Biochemist: An arginine stands out on this target, a bacterial DNA-binding protein, amid a helical surface of greasy and acidic residues. We have a 90-residue minibinder to set against it.

Target: MTKAEIVEIISEKLGLTKKDIARVVDLFFEIIKEGLRSDEHIELRGFGTFEVKTREEREARNPKTGETVTVPKRKVPYFRPGKELKAISKMKIN

Starting binder: GKKKISRSRKLFLIKVMRKIMKVIEESDKISEEDRRELRKIKRKLNRAAENGEDIEDVIEKLRKFLKKRAKRNPLFKILYIILNLVLASQ

Predicted complex (target, then binder):
Amino acid sequence: MTKAEIVEIISEKLGLTKKDIARVVDLFFEIIKEGLRSDEHIELRGFGTFEVKTREEREARNPKTGETVTVPKRKVPYFRPGKELKAISKMKIN
Amino acid sequence: GKKKISRSRKLFLIKVMRKIMKVIEESDKISEEDRRELRKIKRKLNRAAENGEDIEDVIEKLRKFLKKRAKRNPLFKILYIILNLVLASQ
């Protein structure tokens, strides 16, 4: 399922134009991206939390050259699933 | 006494409010009266951002602008919900 398909579904259910719904959907993602750039927590109740985590400096090996390189201390985007989403991992696997 | 918003959160809220106002400005369903009111809010926001002033009054003006129009315009209702979600997020 693509973003365009989601926009179409929402547009039909709410009786709003695809143009307006596309703008709202884009705004939603832009808010999340901007929140991450600003080191804000974006909590979406019933879904999860978007946040930034800090990863420490480490050594890694360049797979092309075999050389050891330093991966610097950095911030990474992170999604912390809420309990409803965590329940997926409790589904039986056959 | 107002609670002071951190500088980082203030900058984030300014950017969010600008994005919300851009969605409104690009809508075909905004009246000229609404455009005038939005321009006033936008000027206040830009002044507060430039001068390092508190943005709480601007937040409330945008929130009221959306709330007043939400019953008659579903786009403003959705934007009002989005703004309130962002404001409730800490």

Structural biologist: That arginine is the target's R23, and the binder approaches with its first and fourth helices. Every structure and outcome here is computed; none is measured.

Biochemist: What does S8K/R9E/S89A do to the binder?

Structural biologist: It is predicted to be very harmful, leaving no reliable complex. In the first helix, R9 forms a salt bridge with the target's E40, while both serines only graze the target. Facing one acid with another plausibly causes repulsion, though the edits aren't separated.

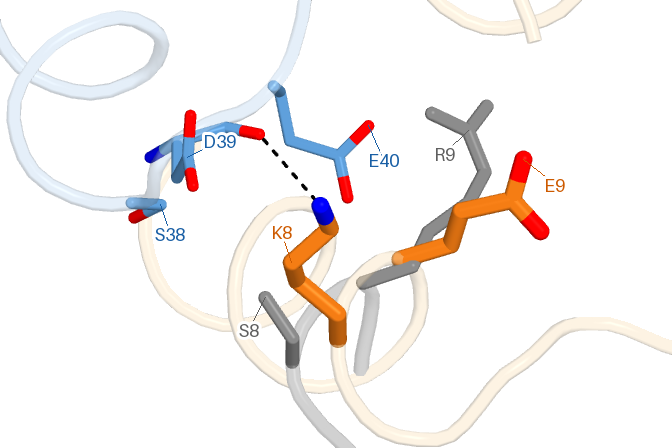
S8K and R9E near target S38, D39 and E40, with old side chains gray, new ones orange and target residues blue. The close-ups each come from a single predicted structure, whose polar contacts are dashed; the text follows the consensus of the predictions, so the two can differ.

Biochemist: And R9I/D28G?

Structural biologist: The modelled interaction gets weaker. I9 hydrogen-bonds to the target's E40 through its backbone but cannot pair charges. The binder's E26 also loses its salt bridge to target R23, and new contacts from S8 and S89 apparently don't compensate. Loop position 28 makes no lasting contact either way.

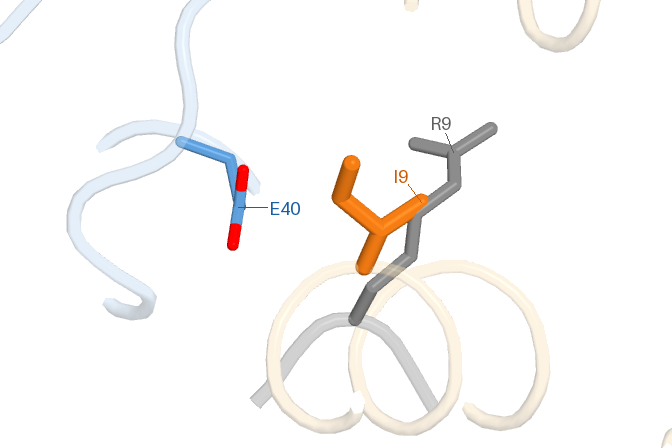
R9I beside target E40.

Biochemist: What about K19G/I78L?

Structural biologist: That is strongly favored by the calculation and becomes the working design. In the fourth helix, L78 keeps isoleucine's contact with target V24 and also reaches L14. In the first, K19 lies against target L27 and E30, whereas glycine only brushes L27. Binder V23, S27 and L75 gain contacts around target R23 and D20. Perhaps removing lysine lets the helix settle while leucine fills a greasy patch, but neither earns sole credit.

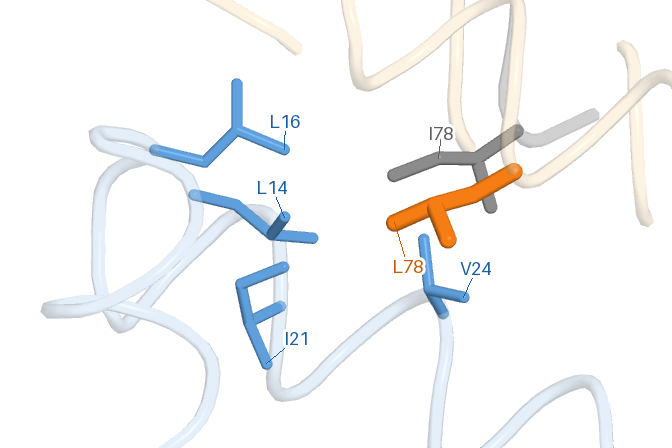
I78L among target L14, L16, I21 and V24.

Biochemist: How does E26W/L85K/Q90Y compare with that?

Structural biologist: It is expected to hurt badly, and no dependable binding arrangement emerges. Tryptophan removes E26's salt bridge to target R23. Lysine puts a charge where L85, in the fourth helix, rests on target L44. Either could be responsible; terminal Q90 has little contact to lose.

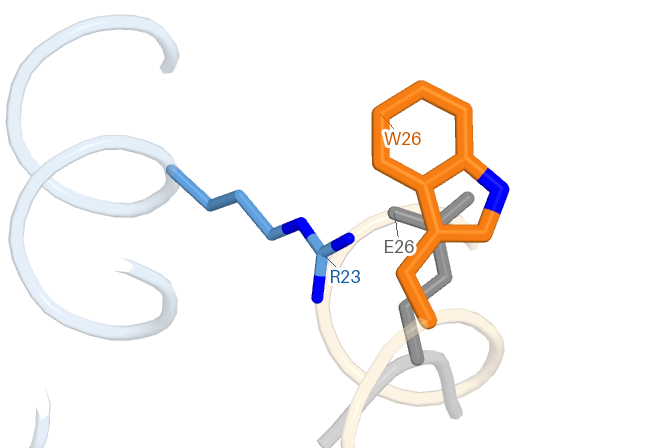
E26W beside target R23.

Biochemist: What happens with V23D/L79S?

Structural biologist: The calculation heavily disfavors it and cannot place the binder convincingly. The first helix's V23 rests against target R23 and L27, and the fourth helix's L79 skims V24 and L27. Even with an arginine nearby, burying aspartate is probably costly, and serine removes more hydrophobic surface.

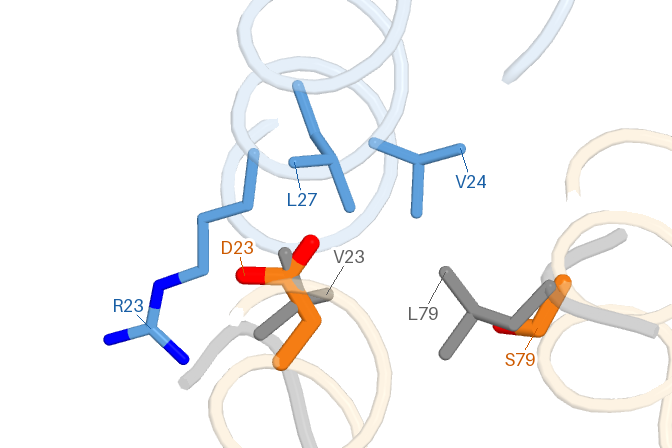
V23D and L79S near target R23, V24 and L27.

Biochemist: And F12I/K29L/L85F?

Structural biologist: The modelled interaction gets much weaker. From the first helix, F12 spreads over target I31, E34, G35, E40 and I42; isoleucine reaches only S38 and E40. Glycine's missing side chain likely leaves room that a flat ring fills better. F85 adds target I42, and loop position 29 stays peripheral, so I suspect the loss of F12's ring.

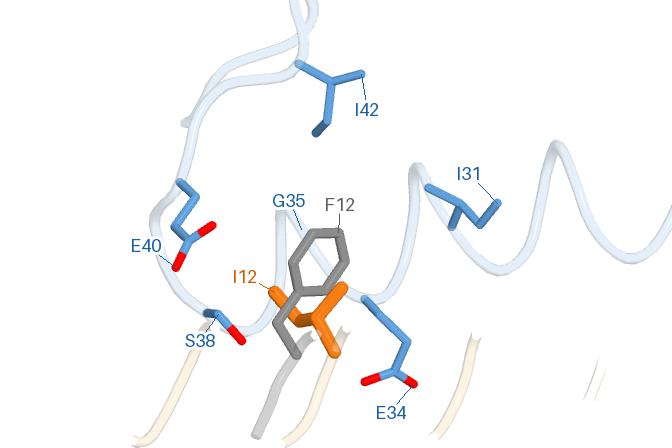
F12I with target I31, E34, G35, S38, E40 and I42.

Biochemist: What comes of G19L/K29Y/Q90K?

Structural biologist: This variant is predicted to be very harmful. L19 gains packing on target L27 and E30, and Y29 lies against L16 and hydrogen-bonds to D20. However, binder V23 and E26 stop packing on target R23, and S27 loses its bond to D20. K90 has no lasting contact. The added bulk may prop the helix away.

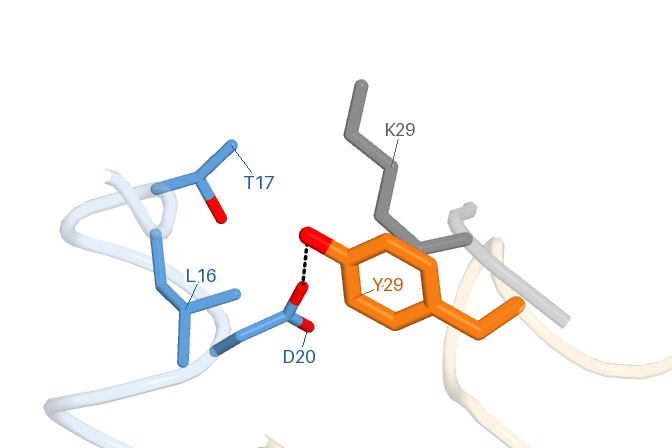
K29Y near target L16, T17 and D20.

Biochemist: How about V16T/L85A?

Structural biologist: It is predicted to be harmless, with no gain, so the working design stays. In the first helix, threonine resembles valine in shape and keeps its contact with target I31. A85 hardly reaches target L44, and binder F12 loses I42. Evidently a large side chain at 85 is dispensable here.

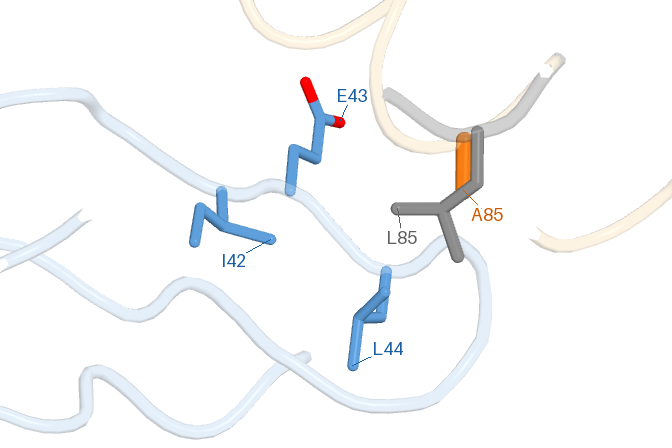
L85A beside target I42, E43 and L44.

Biochemist: And F12W/I82Y?

Structural biologist: Together they are expected to hurt severely, with no trustworthy complex to inspect. F12 is already closely surrounded, while I82, in the fourth helix, only grazes target V24 and I31. Either larger ring might crowd the interface; this variant can't say which.

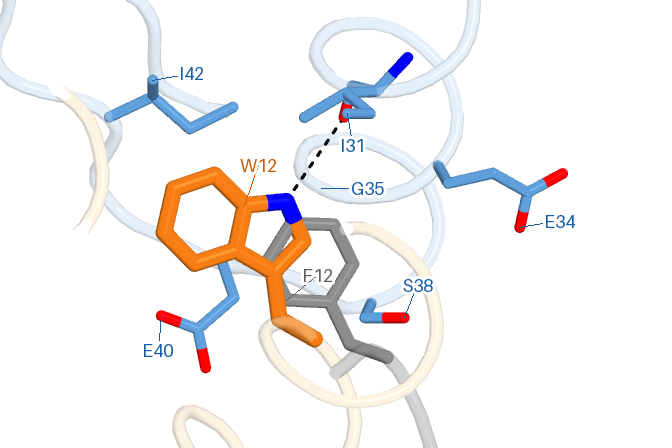
F12W with target I31, E34, G35, S38, E40 and I42.

Biochemist: What does K15H/I20Y do in the first helix?

Structural biologist: It is strongly disfavored by the calculation. H15 still touches target E34 but loses lysine's salt bridge. Y20 presses on target L27 and I31, where isoleucine only skims L27. The binder shifts, losing its holds on target S38, D20 and L14, so tyrosine may act as a wedge.

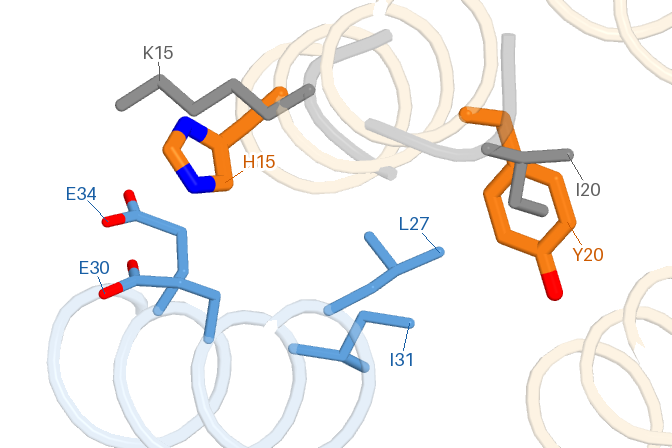
K15H and I20Y facing target L27, E30, I31 and E34.

Biochemist: What about E26Q/K29S/L85M?

Structural biologist: The modelled interaction gets stronger, and this becomes the working design. Q26 trades the salt bridge with target R23 for a hydrogen bond, keeping its backbone bond and packing. M85 retains target L44 and adds F28, perhaps because a flexible, unbranched chain reaches farther. S29 only brushes target D20. The extra packing is a plausible cause, but it isn't isolated.

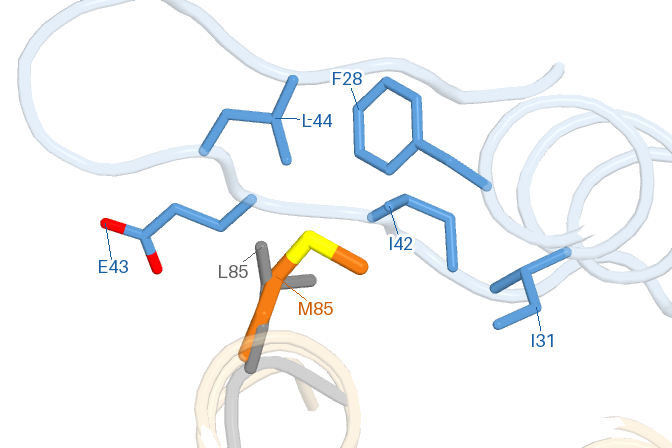
L85M among target F28, I31, I42, E43 and L44.

Biochemist: And R9F/F12W/L13M on that background?

Structural biologist: The modelled interaction is essentially unchanged, so we don't carry it forward. F9 replaces the salt bridge to target E40 with a backbone hydrogen bond and still packs there. W12 keeps phenylalanine's contacts and hydrogen-bonds to the backbone of target I31. Binder S8 switches from target S38 to E40, K15 loses packing on E34, and position 13 makes no lasting contact.

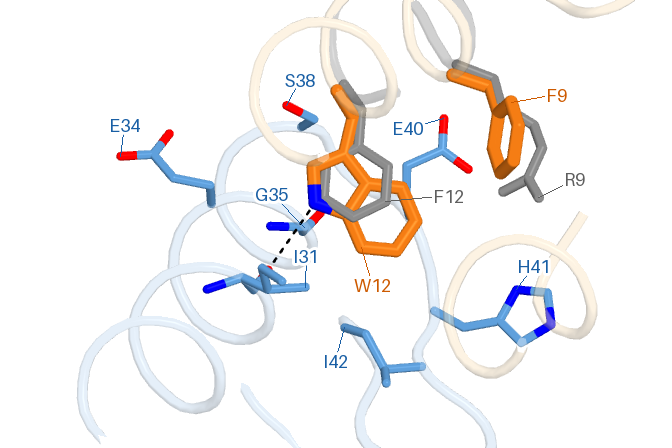
F12W and R9F near target I31, E34, G35, S38, E40, H41 and I42.

Biochemist: How does G19F/P74I fare?

Structural biologist: It is predicted to be very harmful, yielding no credible placement. P74, in the fourth helix, normally rests on target L16, and replacing it could disturb that end. Phenylalanine also puts bulk opposite target L27. The lysine and leucine versions of position 19 trail glycine too, suggesting little room, though other edits always accompany the change.

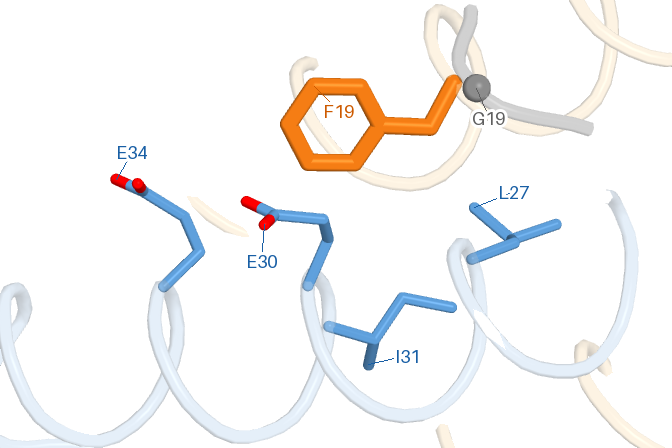
G19F facing target L27, E30, I31 and E34.

Biochemist: And R9F/F12W alone?

Structural biologist: The pair is expected neither to help nor to hurt, and the working design stands. F9 and W12 make the same contacts as before, so L13M appears to matter little. Binder M85 and S89 add contacts with target I42 and H41 without net benefit. Since tryptophan can fit at 12, I82Y becomes the likelier problem in F12W/I82Y, although the backgrounds differ.

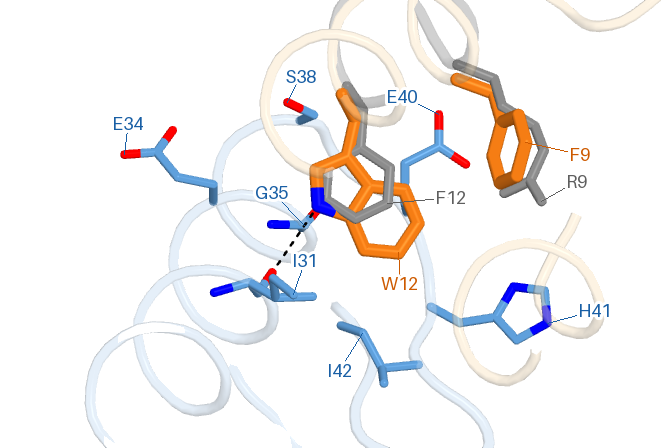
The F12W/R9F pair with target I31, E34, G35, S38, E40, H41 and I42.

Biochemist: What about L78F/S89Q?

Structural biologist: The calculation disfavors it. F78 adds target L16 and I21 to leucine's L14 and V24. In the tail, Q89 keeps serine's hydrogen bond to the backbone of target E43 and adds packing. Yet binder L75 loses target L16, and F12 loses I42. The larger side chains may displace useful contacts, though the contacts alone don't settle it.

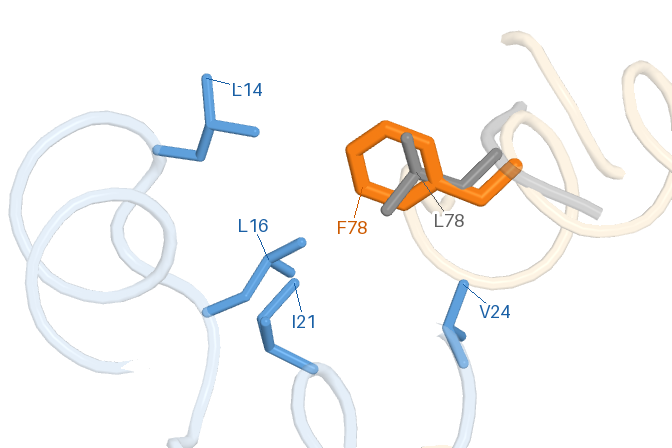
L78F among target L14, L16, I21 and V24.

Biochemist: And V16M/M85V?

Structural biologist: That is expected to hurt. V85 keeps target L44 but loses F28. M16 adds target E34 to I31, while binder F12 loses I31, R9 stops packing on E40, and S8 loses S38. New contacts elsewhere apparently don't make up for this. Since alanine is tolerated at 85 in an earlier background, I suspect M16 crowds F12.

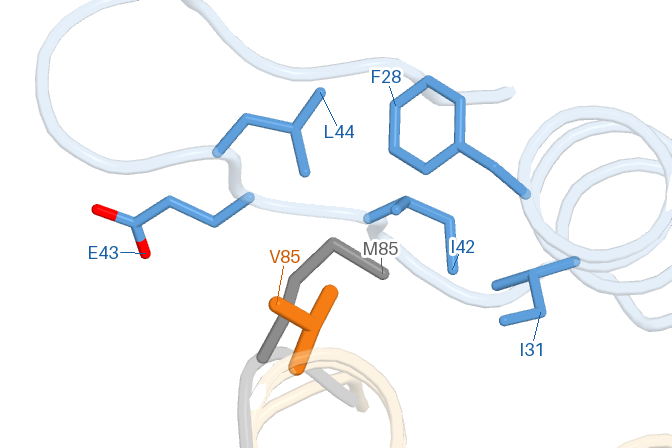
M85V near target F28, I31, I42, E43 and L44.

Biochemist: Which design comes out best overall?

Structural biologist: The one carrying K19G/E26Q/K29S/I78L/L85M. Its predicted binding is far stronger than the start's, and its interface is modelled confidently.

Final binder: GKKKISRSRKLFLIKVMRGIMKVIEQSDSISEEDRRELRKIKRKLNRAAENGEDIEDVIEKLRKFLKKRAKRNPLFKLLYIILNMVLASQ

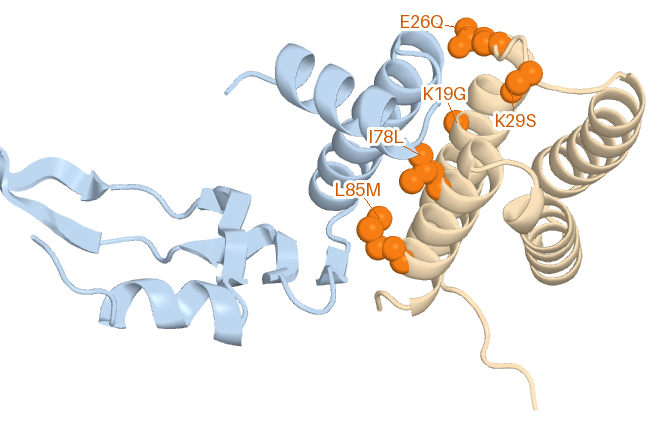
The whole final complex, target pale blue and binder pale orange, with side chains that differ from the start as orange spheres.

Biochemist: So what does this target want from a binder?

Structural biologist: The predictions favor closely fitted hydrophobic side chains with polar partners around them. On the binder, that means an aromatic ring at 12 over target G35 and I31, valine or threonine at 16, glycine at 19, and valine at 23 against target L27. The fourth helix supplies P74 and L75 by target L16, leucine at 78 on L14 and V24, methionine at 85 on F28 and L44, and V86 on I31.

Around the edge, binder K15 pairs with target E34, Q26 with R23, S27 with D20, and R9 with E40, although phenylalanine serves at 9 alongside W12. The predictions argue against an acid at binder position 9, charges at 23 or 85, and added bulk at 19, 20, 78 or 82, with each warning inferred from combined edits. Extra contact at one position often comes with losses elsewhere, so the fit of the whole interface seems to matter most.